Biochemist: Which surface of the peptidyl-prolyl isomerase FKBP1A does this antibody Fv cover?

Target: MGVQVETITEGDGRTFPKKGQTVVVHYVGSLENGKKFDSSRDRNKPFKFIIGRCEVIRGWEEGVAQMSVGQRARLTCSPDFAYGATGHPGIIPPNATLTFDVELLRLE

Starting Fv: VH: EVTLKESGPALVKPTQTLTLTCTFSGFSLKKGPDEVGWIRQPPGKALEWLANIYSDGDKDYNPSLKNRLTISKDTSKNQVVLTMTNMDPVDTATYYCARAAFRVMDVWGQGTMVTVSS VL: DIQMTQSPSSLSASVGDRVTITCLASEDIDDWLAWYQQKPGKAPKLLIYAADDLYSGVPSRFSGSGSGTDYTLTISSLQPEDFATYYCQQYHGSVYTFGGGTKVEIK

The predicted pose of the binder on its target:
């Protein structure tokens, strides 16, 4: 239920995102069967968003807020913290649990 | 329902600049995983990707054409604009805009034919 | 740029035949490959993404397979409405590249 954050690589343990900050991440998103549907790493383009502005799915809003700079973590997002009963038609099925490998690169 | 429609001139003279507008509905380019891209197809030939614009305003261009291309968006109007400079008869093609969801071009416009001729 | 070599360039087959179309990438594209169907005078339609995932609403006779540099689209039992040109497209990285197309004609 919600978002589960499992550390892959420890961050600095002290620098956490605050509401209104720009967060810079790399991520790989996967369906329950392990199949990737998106990757910023394959593009070699870090992704940026302003935390606390609902620019990303709820699982990221709450999950990335728990990460410190340099941390790499697996975020497991229940459907209501991802794309819900609607999904993203054609790509993300309805009621899909999504897993993200997220690395918090820096805050700006 | 996601839709996209291309608009612009059917005829352009060599050396002129082409401006195409993609008007879309059923999704947003303010945030989220969606992009809009442009693809062209010369008559009887293969598809060629031109450019994409992301929800965060970042852009990617076909490297062989990047000096001639500019892509921009107006998210309040649900429009994406492609500008291609120094048009030549070899640029005669049908031009498509398409929505990309998680980088996959899953919904395409009907296309607009652009002829470059004196 | 990643080059996509699609073969054959054309083929003729009968209704009910199994049809196979291949694409070879010039480097590993990590399954970031899509297949499109295009009928004369129409825009392309997505069939397969991520090498083997069937897009919603696409008939199950279409399937994708392959990995690394070698990818295949299969139509298990060709139907009259499958007359079209088929394109593969890699979307590995920030640059998209299409194959040259395969025209499928129904006998």
């Amino acid at each position: 239920m919600g978002v589960q954050v499992e550390t892959i690589t420890e961050g600095d343990g002290r620098t956490f995102p605050k509401k209104g900050q720009t967060v810079v991440v790399h991520y790989v998103g996967s369906l329950e069967n392990g199949k990737k549907f998106d990757s910023s790493r394959d593009r070699n383009k870090p992704f940026k968003f302003i935390i606390g502005r609902c620019e990303v799915i709820r699982g990221w809003e709450e999950g990335v807020a728990q990460m410190s700079v340099g941390q790499r973590a697996r975020l497991t997002c229940s459907p209501d913290f991802a794309y819900g009963a609607t999904g993203h038609p054609g790509i993300i099925p309805p009621n899909a649990t999504l897993t993200f490998d997220v690395e918090l690169l820096r805050l700006e | 329902e996601v839709t996209l429609k291309e608009s612009g001139p059917a005829l352009v003279k060599p050396t002129q600049t082409l401006t195409l507008t993609c008007t879309f509905s059923g999704f947003s380019l303010k945030k989220g995983p969606d992009e809009v891209g442009w693809i062209r197809q010369p008559p009887g030939k293969a598809l060629e990707w031109l450019a994409n614009i992301y929800s965060d305003g970042d852009k990617d261009y076909n490297p062989s054409l990047k000096n001639r291309l500019t892509i921009s968006k107006d998210t309040s109007k649900n429009q994406v604009v492609l500008t291609m400079t120094n048009m030549d008869p070899v640029d005669t093609a049908t031009y498509y805009c398409a929505r990309a969801a998680f980088r996959v071009m899953d919904v395409w416009g009907q296309g607009t034919m652009v002829t470059v001729s004196s | 740029d990643i080059q996509m070599t699609q073969s054959p360039s054309s083929l003729s087959a009968s209704v009910g035949d199994r049809v196979t179309i291949t694409c070879l990438a010039s480097e590993d594209i990590d399954d970031w490959l899509a297949w499109y169907q295009q009928k004369p005078g129409k825009a392309p339609k997505l069939l397969i993404y991520a090498a083997d995932d069937l897009y919603s609403g696409v008939p199950s006779r279409f399937s994708g397979s392959g990995s690394g540099t070698d990818y295949t689209l299969t139509i298990s039992s060709l139907q009259p409405e499958d007359f079209a040109t088929y394109y593969c497209q890699q979307y590995h990285g920030s640059v998209y590249t299409f194959g040259g197309g395969t025209k499928v004609e129904i006998k």

Structural biologist: It covers a largely hydrophobic patch formed by strand residue F37, helix residue Y83 and the H88 to I92 loop, along with charged neighbours including K35, K36, D42, R43 and K45. All binding verdicts and structures here come from computation, not experiment. HC and LC mark the antibody's heavy and light chains, each numbered sequentially; unprefixed residues are the target's.

Biochemist: With the starting Fv as the baseline, is HC F102→Y plus LC W32→S likely to harm binding?

Structural biologist: Yes, likely very harmful. LC W32 lies against K36, F37, D38 and D42 and hydrogen-bonds to D42, whereas serine only grazes K36 and D42. The tyrosine keeps the phenylalanine's contacts and adds a hydrogen bond to Y83. Lost tryptophan packing is a plausible cause, though this pair cannot apportion blame.

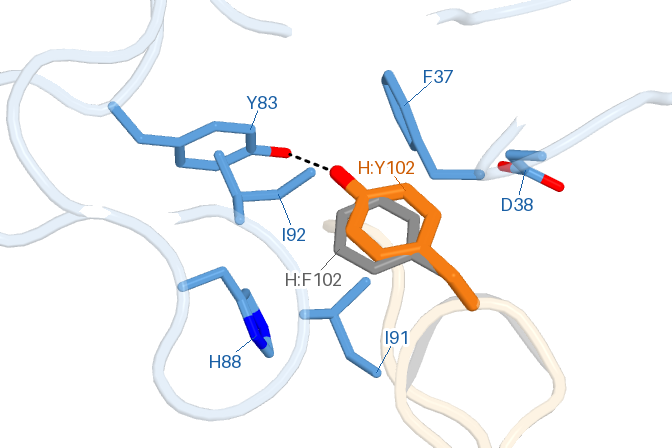
HC F102→Y, old side chain gray and new orange, among target residues F37, D38, Y83, H88, I91 and I92 in blue. In every panel, a dashed line is a polar contact in that particular model; only those that persist from model to model count as bonds in the text.

Biochemist: How would you classify HC R99→A with LC Y55→N?

Structural biologist: As sharply affinity-reducing, in the prediction. HC R99 skims H88, and LC Y55 rests on G90. The variant cannot be placed reliably on the target, so there are no new contacts to explain the loss.

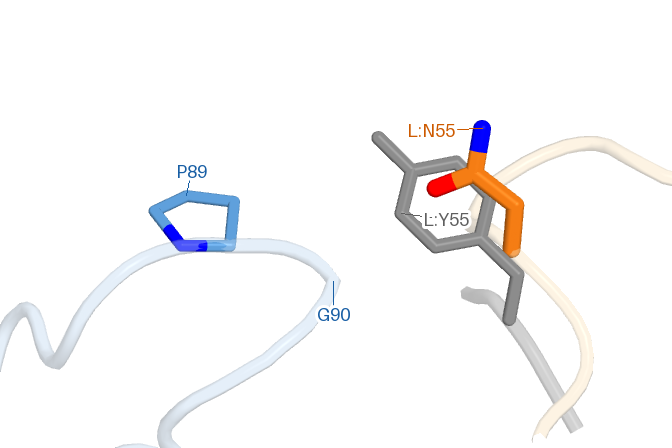
LC Y55→N beside target P89 and G90.

Biochemist: What is the net effect of HC F102→Y alone?

Structural biologist: A predicted loss in binding. Either ring nestles among F37, D38, Y83, H88, I91 and I92. Burying a hydroxyl in this mostly nonpolar site may cost more than its new hydrogen bond to Y83 repays.

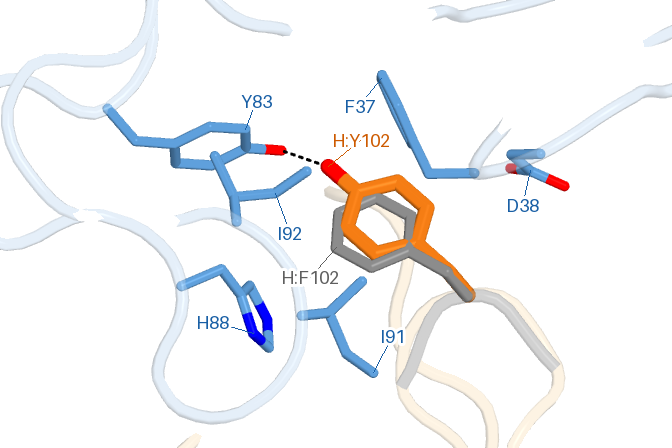
HC F102→Y with target F37, Y83, H88 and I91.

Biochemist: Does HC A101→H with LC D52→E bind more strongly than the baseline?

Structural biologist: No, it is predicted to be much weaker. Alanine hardly reaches H88 and I91; histidine presses on both and hydrogen-bonds to H88, while HC D34 loses its own bond to H88. Either acid at LC 52 pairs with K35, so I suspect crowding by the histidine.

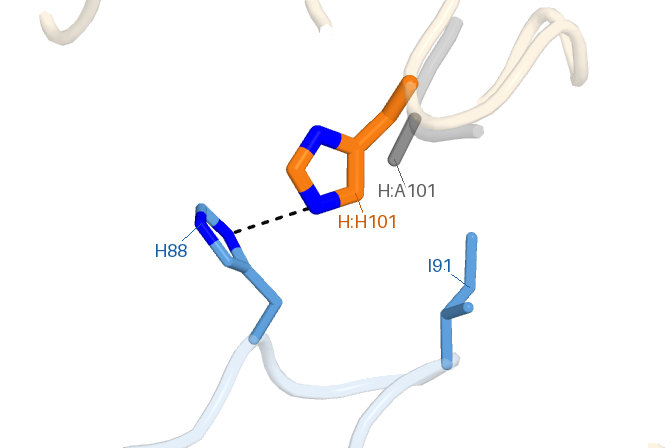
HC A101→H next to target H88 and I91.

Biochemist: Is HC D58→L with LC D30→I likely to hurt?

Structural biologist: Yes, likely harmful. Two salt bridges disappear, HC D58 to K45 and LC D30 to K36. Leucine scarcely meets K45, and isoleucine leans on D42 instead. Nonpolar side chains seem poor substitutes beside these lysines, even though a possible repulsion between LC D30 and D42 is removed.

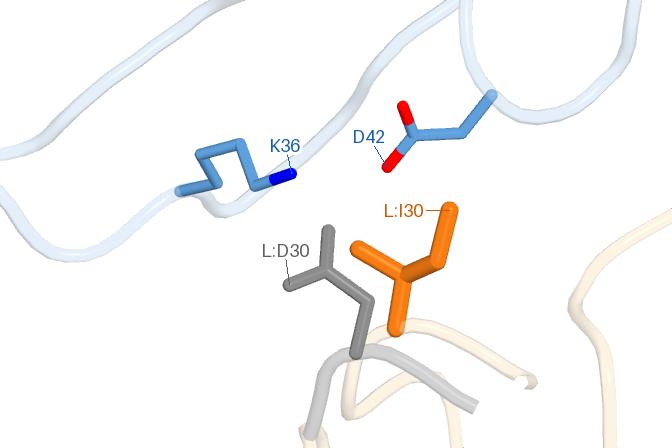
LC D30→I near target K36 and D42.

Biochemist: Is HC G32→F affinity-enhancing, affinity-reducing or neutral?

Structural biologist: Affinity-enhancing, as modelled, and it becomes the baseline. Glycine in this CDR-H1 position only brushes E55. Phenylalanine reaches Y27 and F47, and its backbone hydrogen-bonds to that of E55. Burying aromatic surface apparently outweighs two lost hydrogen bonds, HC K31 to the C54 backbone and HC D34 to H88.

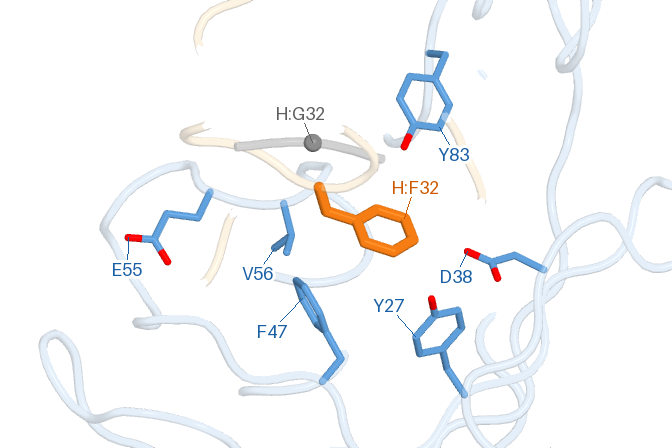
HC G32→F with target Y27, F47 and E55.

Biochemist: What is the net effect of HC K31→R with HC F102→M?

Structural biologist: A large predicted loss. Arginine stays against E55 and restores the bond to the C54 backbone, while methionine touches the same residues as phenylalanine. The contacts don't explain the drop; perhaps a flexible chain fills that site less well than a rigid ring.

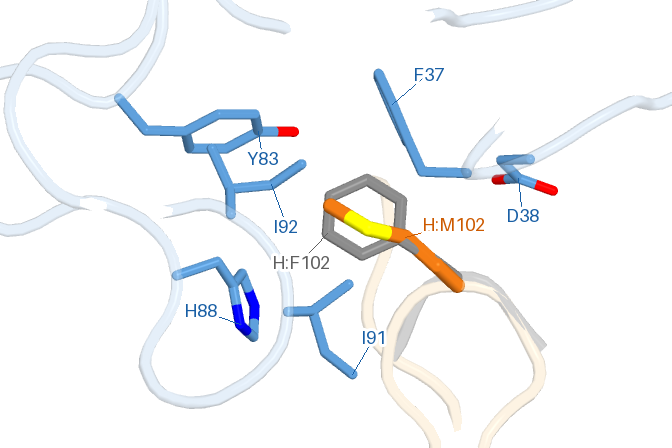
HC F102→M amid target F37, Y83, I91 and I92.

Biochemist: Is the variant with HC R103→N and HC M105→L a stronger binder?

Structural biologist: Yes, predicted stronger, and both replacements join the baseline. Arginine puts a positive charge beside R43. Neutral asparagine keeps that contact and hydrogen-bonds to D38, and HC D34 regains H88. Relief of repulsion is plausible, but HC 105, which has no stable target contact either way, could contribute indirectly.

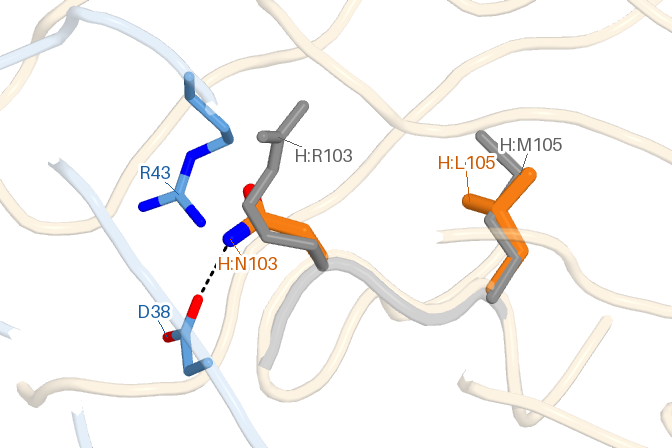
HC R103→N and HC M105→L, shown with target D38 and R43.

Biochemist: Is HC V104→I with LC G93→S likely to be harmful?

Structural biologist: No, likely beneficial, and both carry forward. Isoleucine's extra carbon turns a glancing contact with I91 into real packing, and LC Y49 settles onto G90. LC 93 gives up its faint contacts with D42 and R43, and HC D56 loses F47 and a bond to the K48 backbone. A snugger fit around I91 may explain the gain, though neither replacement is seen alone.

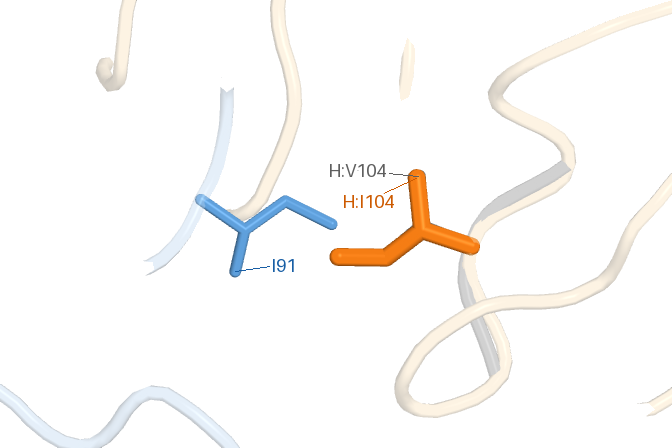
HC V104→I beside target I91.

Biochemist: How do you classify LC W32→F with LC Y55→F?

Structural biologist: Affinity-reducing, by the computation. The smaller ring at LC 32 still meets K36, D38 and D42 and picks up S39, but loses F37 and the hydrogen bond to D42. LC 55 stays on G90, so the missing indole is the likelier cause.

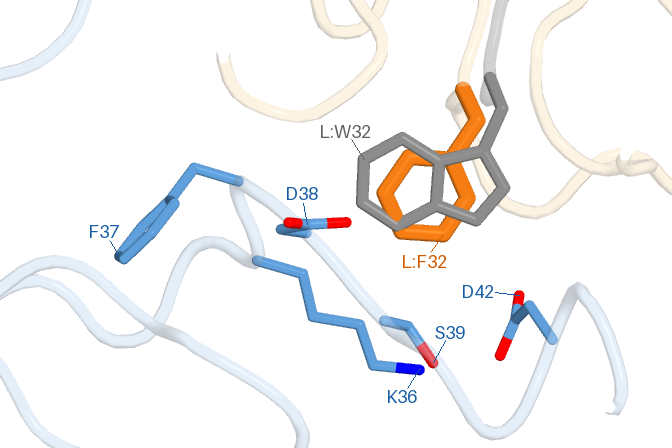
LC W32→F with target K36, F37, D38, S39 and D42.

Biochemist: What is the net result of HC F32→G with LC H92→Y?

Structural biologist: A large loss in expected binding. Tyrosine lies against D42 and bonds to its backbone, where histidine makes little contact. But glycine surrenders Y27, F47 and the backbone bond with E55, which probably dominates, given the earlier gain from that phenylalanine alone.

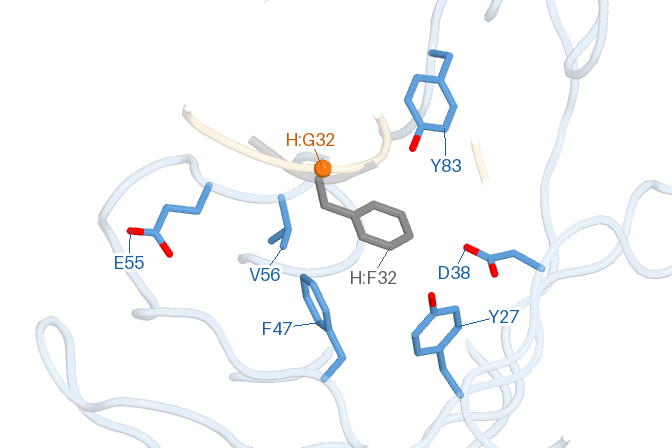
HC F32→G near target Y27, F47 and E55.

Biochemist: Does HC A101→Y with LC H92→Q bind more tightly than the baseline?

Structural biologist: No, far more weakly in the prediction. Both positions start with marginal contacts. Glutamine bonds to the D42 backbone, and tyrosine presses on H88 and I91. H88 then trades its contacts with HC P33, HC D34 and HC F102 for hydrogen bonds to HC R99 and HC D106. As with histidine, bulk at HC 101 seems to disturb the fit around H88.

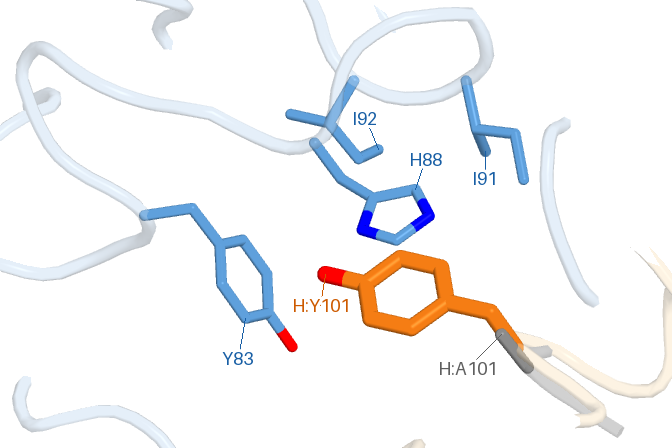
HC A101→Y with target Y83, H88, I91 and I92.

Biochemist: Is LC W32→S alone likely to harm binding?

Structural biologist: Yes, likely severely. The broad contact with K36, F37, D38 and D42 shrinks to a slight touch on K36, and the hydrogen bond goes. Here the loss belongs to one replacement, presumably because serine is too small to cover that surface.

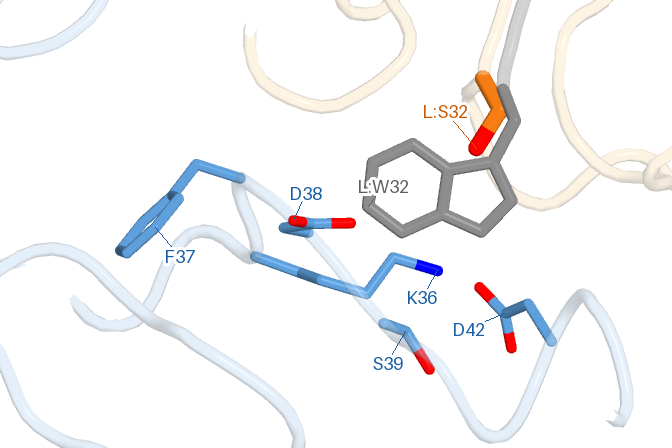
LC W32→S facing target K36, F37, D38 and D42.

Biochemist: Which class fits LC D30→W with LC W32→N?

Structural biologist: Strongly affinity-reducing, as predicted. Asparagine keeps a hydrogen bond to D42 without the packing, and the new tryptophan only skims K36 and D42, forfeiting the salt bridge. Some contacts with K35, G90 and I91 also go. A nearby tryptophan apparently cannot stand in for the original.

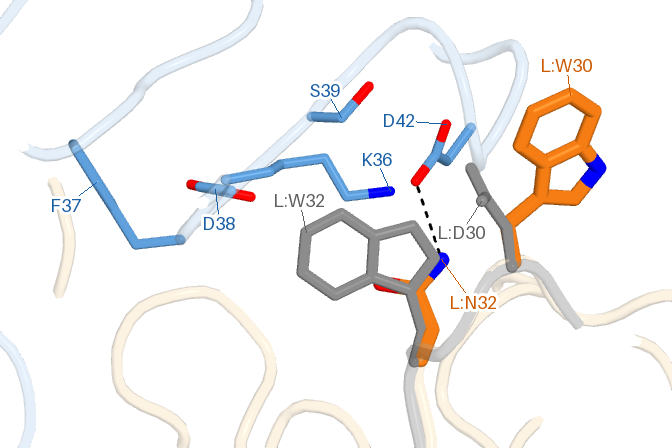
LC D30→W and LC W32→N with target K36, F37, D38 and D42.

Biochemist: What is the net effect of HC K30→Y with LC S56→Q?

Structural biologist: Essentially none is predicted, so the baseline stays. HC 30 only grazes E55 either way. Glutamine lies more fully against P89 and G90 than serine does, but such seemingly peripheral contact may be worth little.

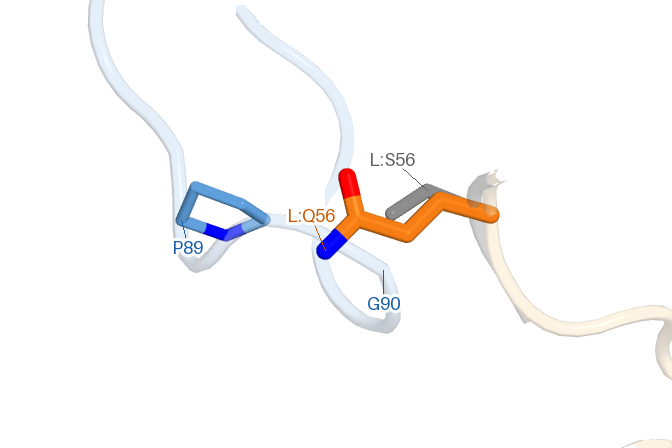
LC S56→Q alongside target P89 and G90.

Biochemist: Which design is best overall?

Structural biologist: The one carrying HC G32→F, HC R103→N, HC V104→I, HC M105→L and LC G93→S. Its predicted binding is far better than the starting Fv's, and its interface is modelled with confidence.

Final Fv: VH: EVTLKESGPALVKPTQTLTLTCTFSGFSLKKFPDEVGWIRQPPGKALEWLANIYSDGDKDYNPSLKNRLTISKDTSKNQVVLTMTNMDPVDTATYYCARAAFNILDVWGQGTMVTVSS VL: DIQMTQSPSSLSASVGDRVTITCLASEDIDDWLAWYQQKPGKAPKLLIYAADDLYSGVPSRFSGSGSGTDYTLTISSLQPEDFATYYCQQYHSSVYTFGGGTKVEIK

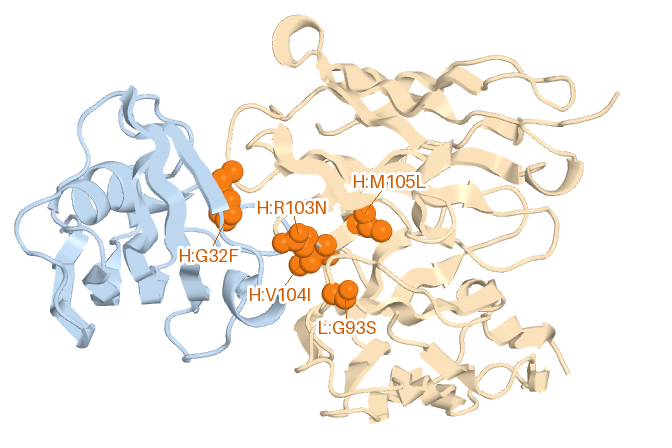
The final complex, with FKBP1A pale blue, the Fv pale orange and side chains that differ from the start as orange spheres.

Biochemist: So what does this target want from a binder?

Structural biologist: The predictions favor three aromatic anchors: phenylalanine at HC 32 against Y27 and F47, phenylalanine at HC 102 among F37, Y83 and the H88 loop, and tryptophan at LC 32 across K36, F37, D38 and D42. Less certainly, since the evidence comes from paired replacements, they favor a neutral polar residue at HC 103 beside R43, isoleucine at HC 104 on I91, and acids at HC 58 and LC 30 facing K45 and K36. They disfavor shrinking the anchors, adding a hydroxyl at HC 102 and, probably, placing bulk at HC 101, even when the replacement brings a new hydrogen bond.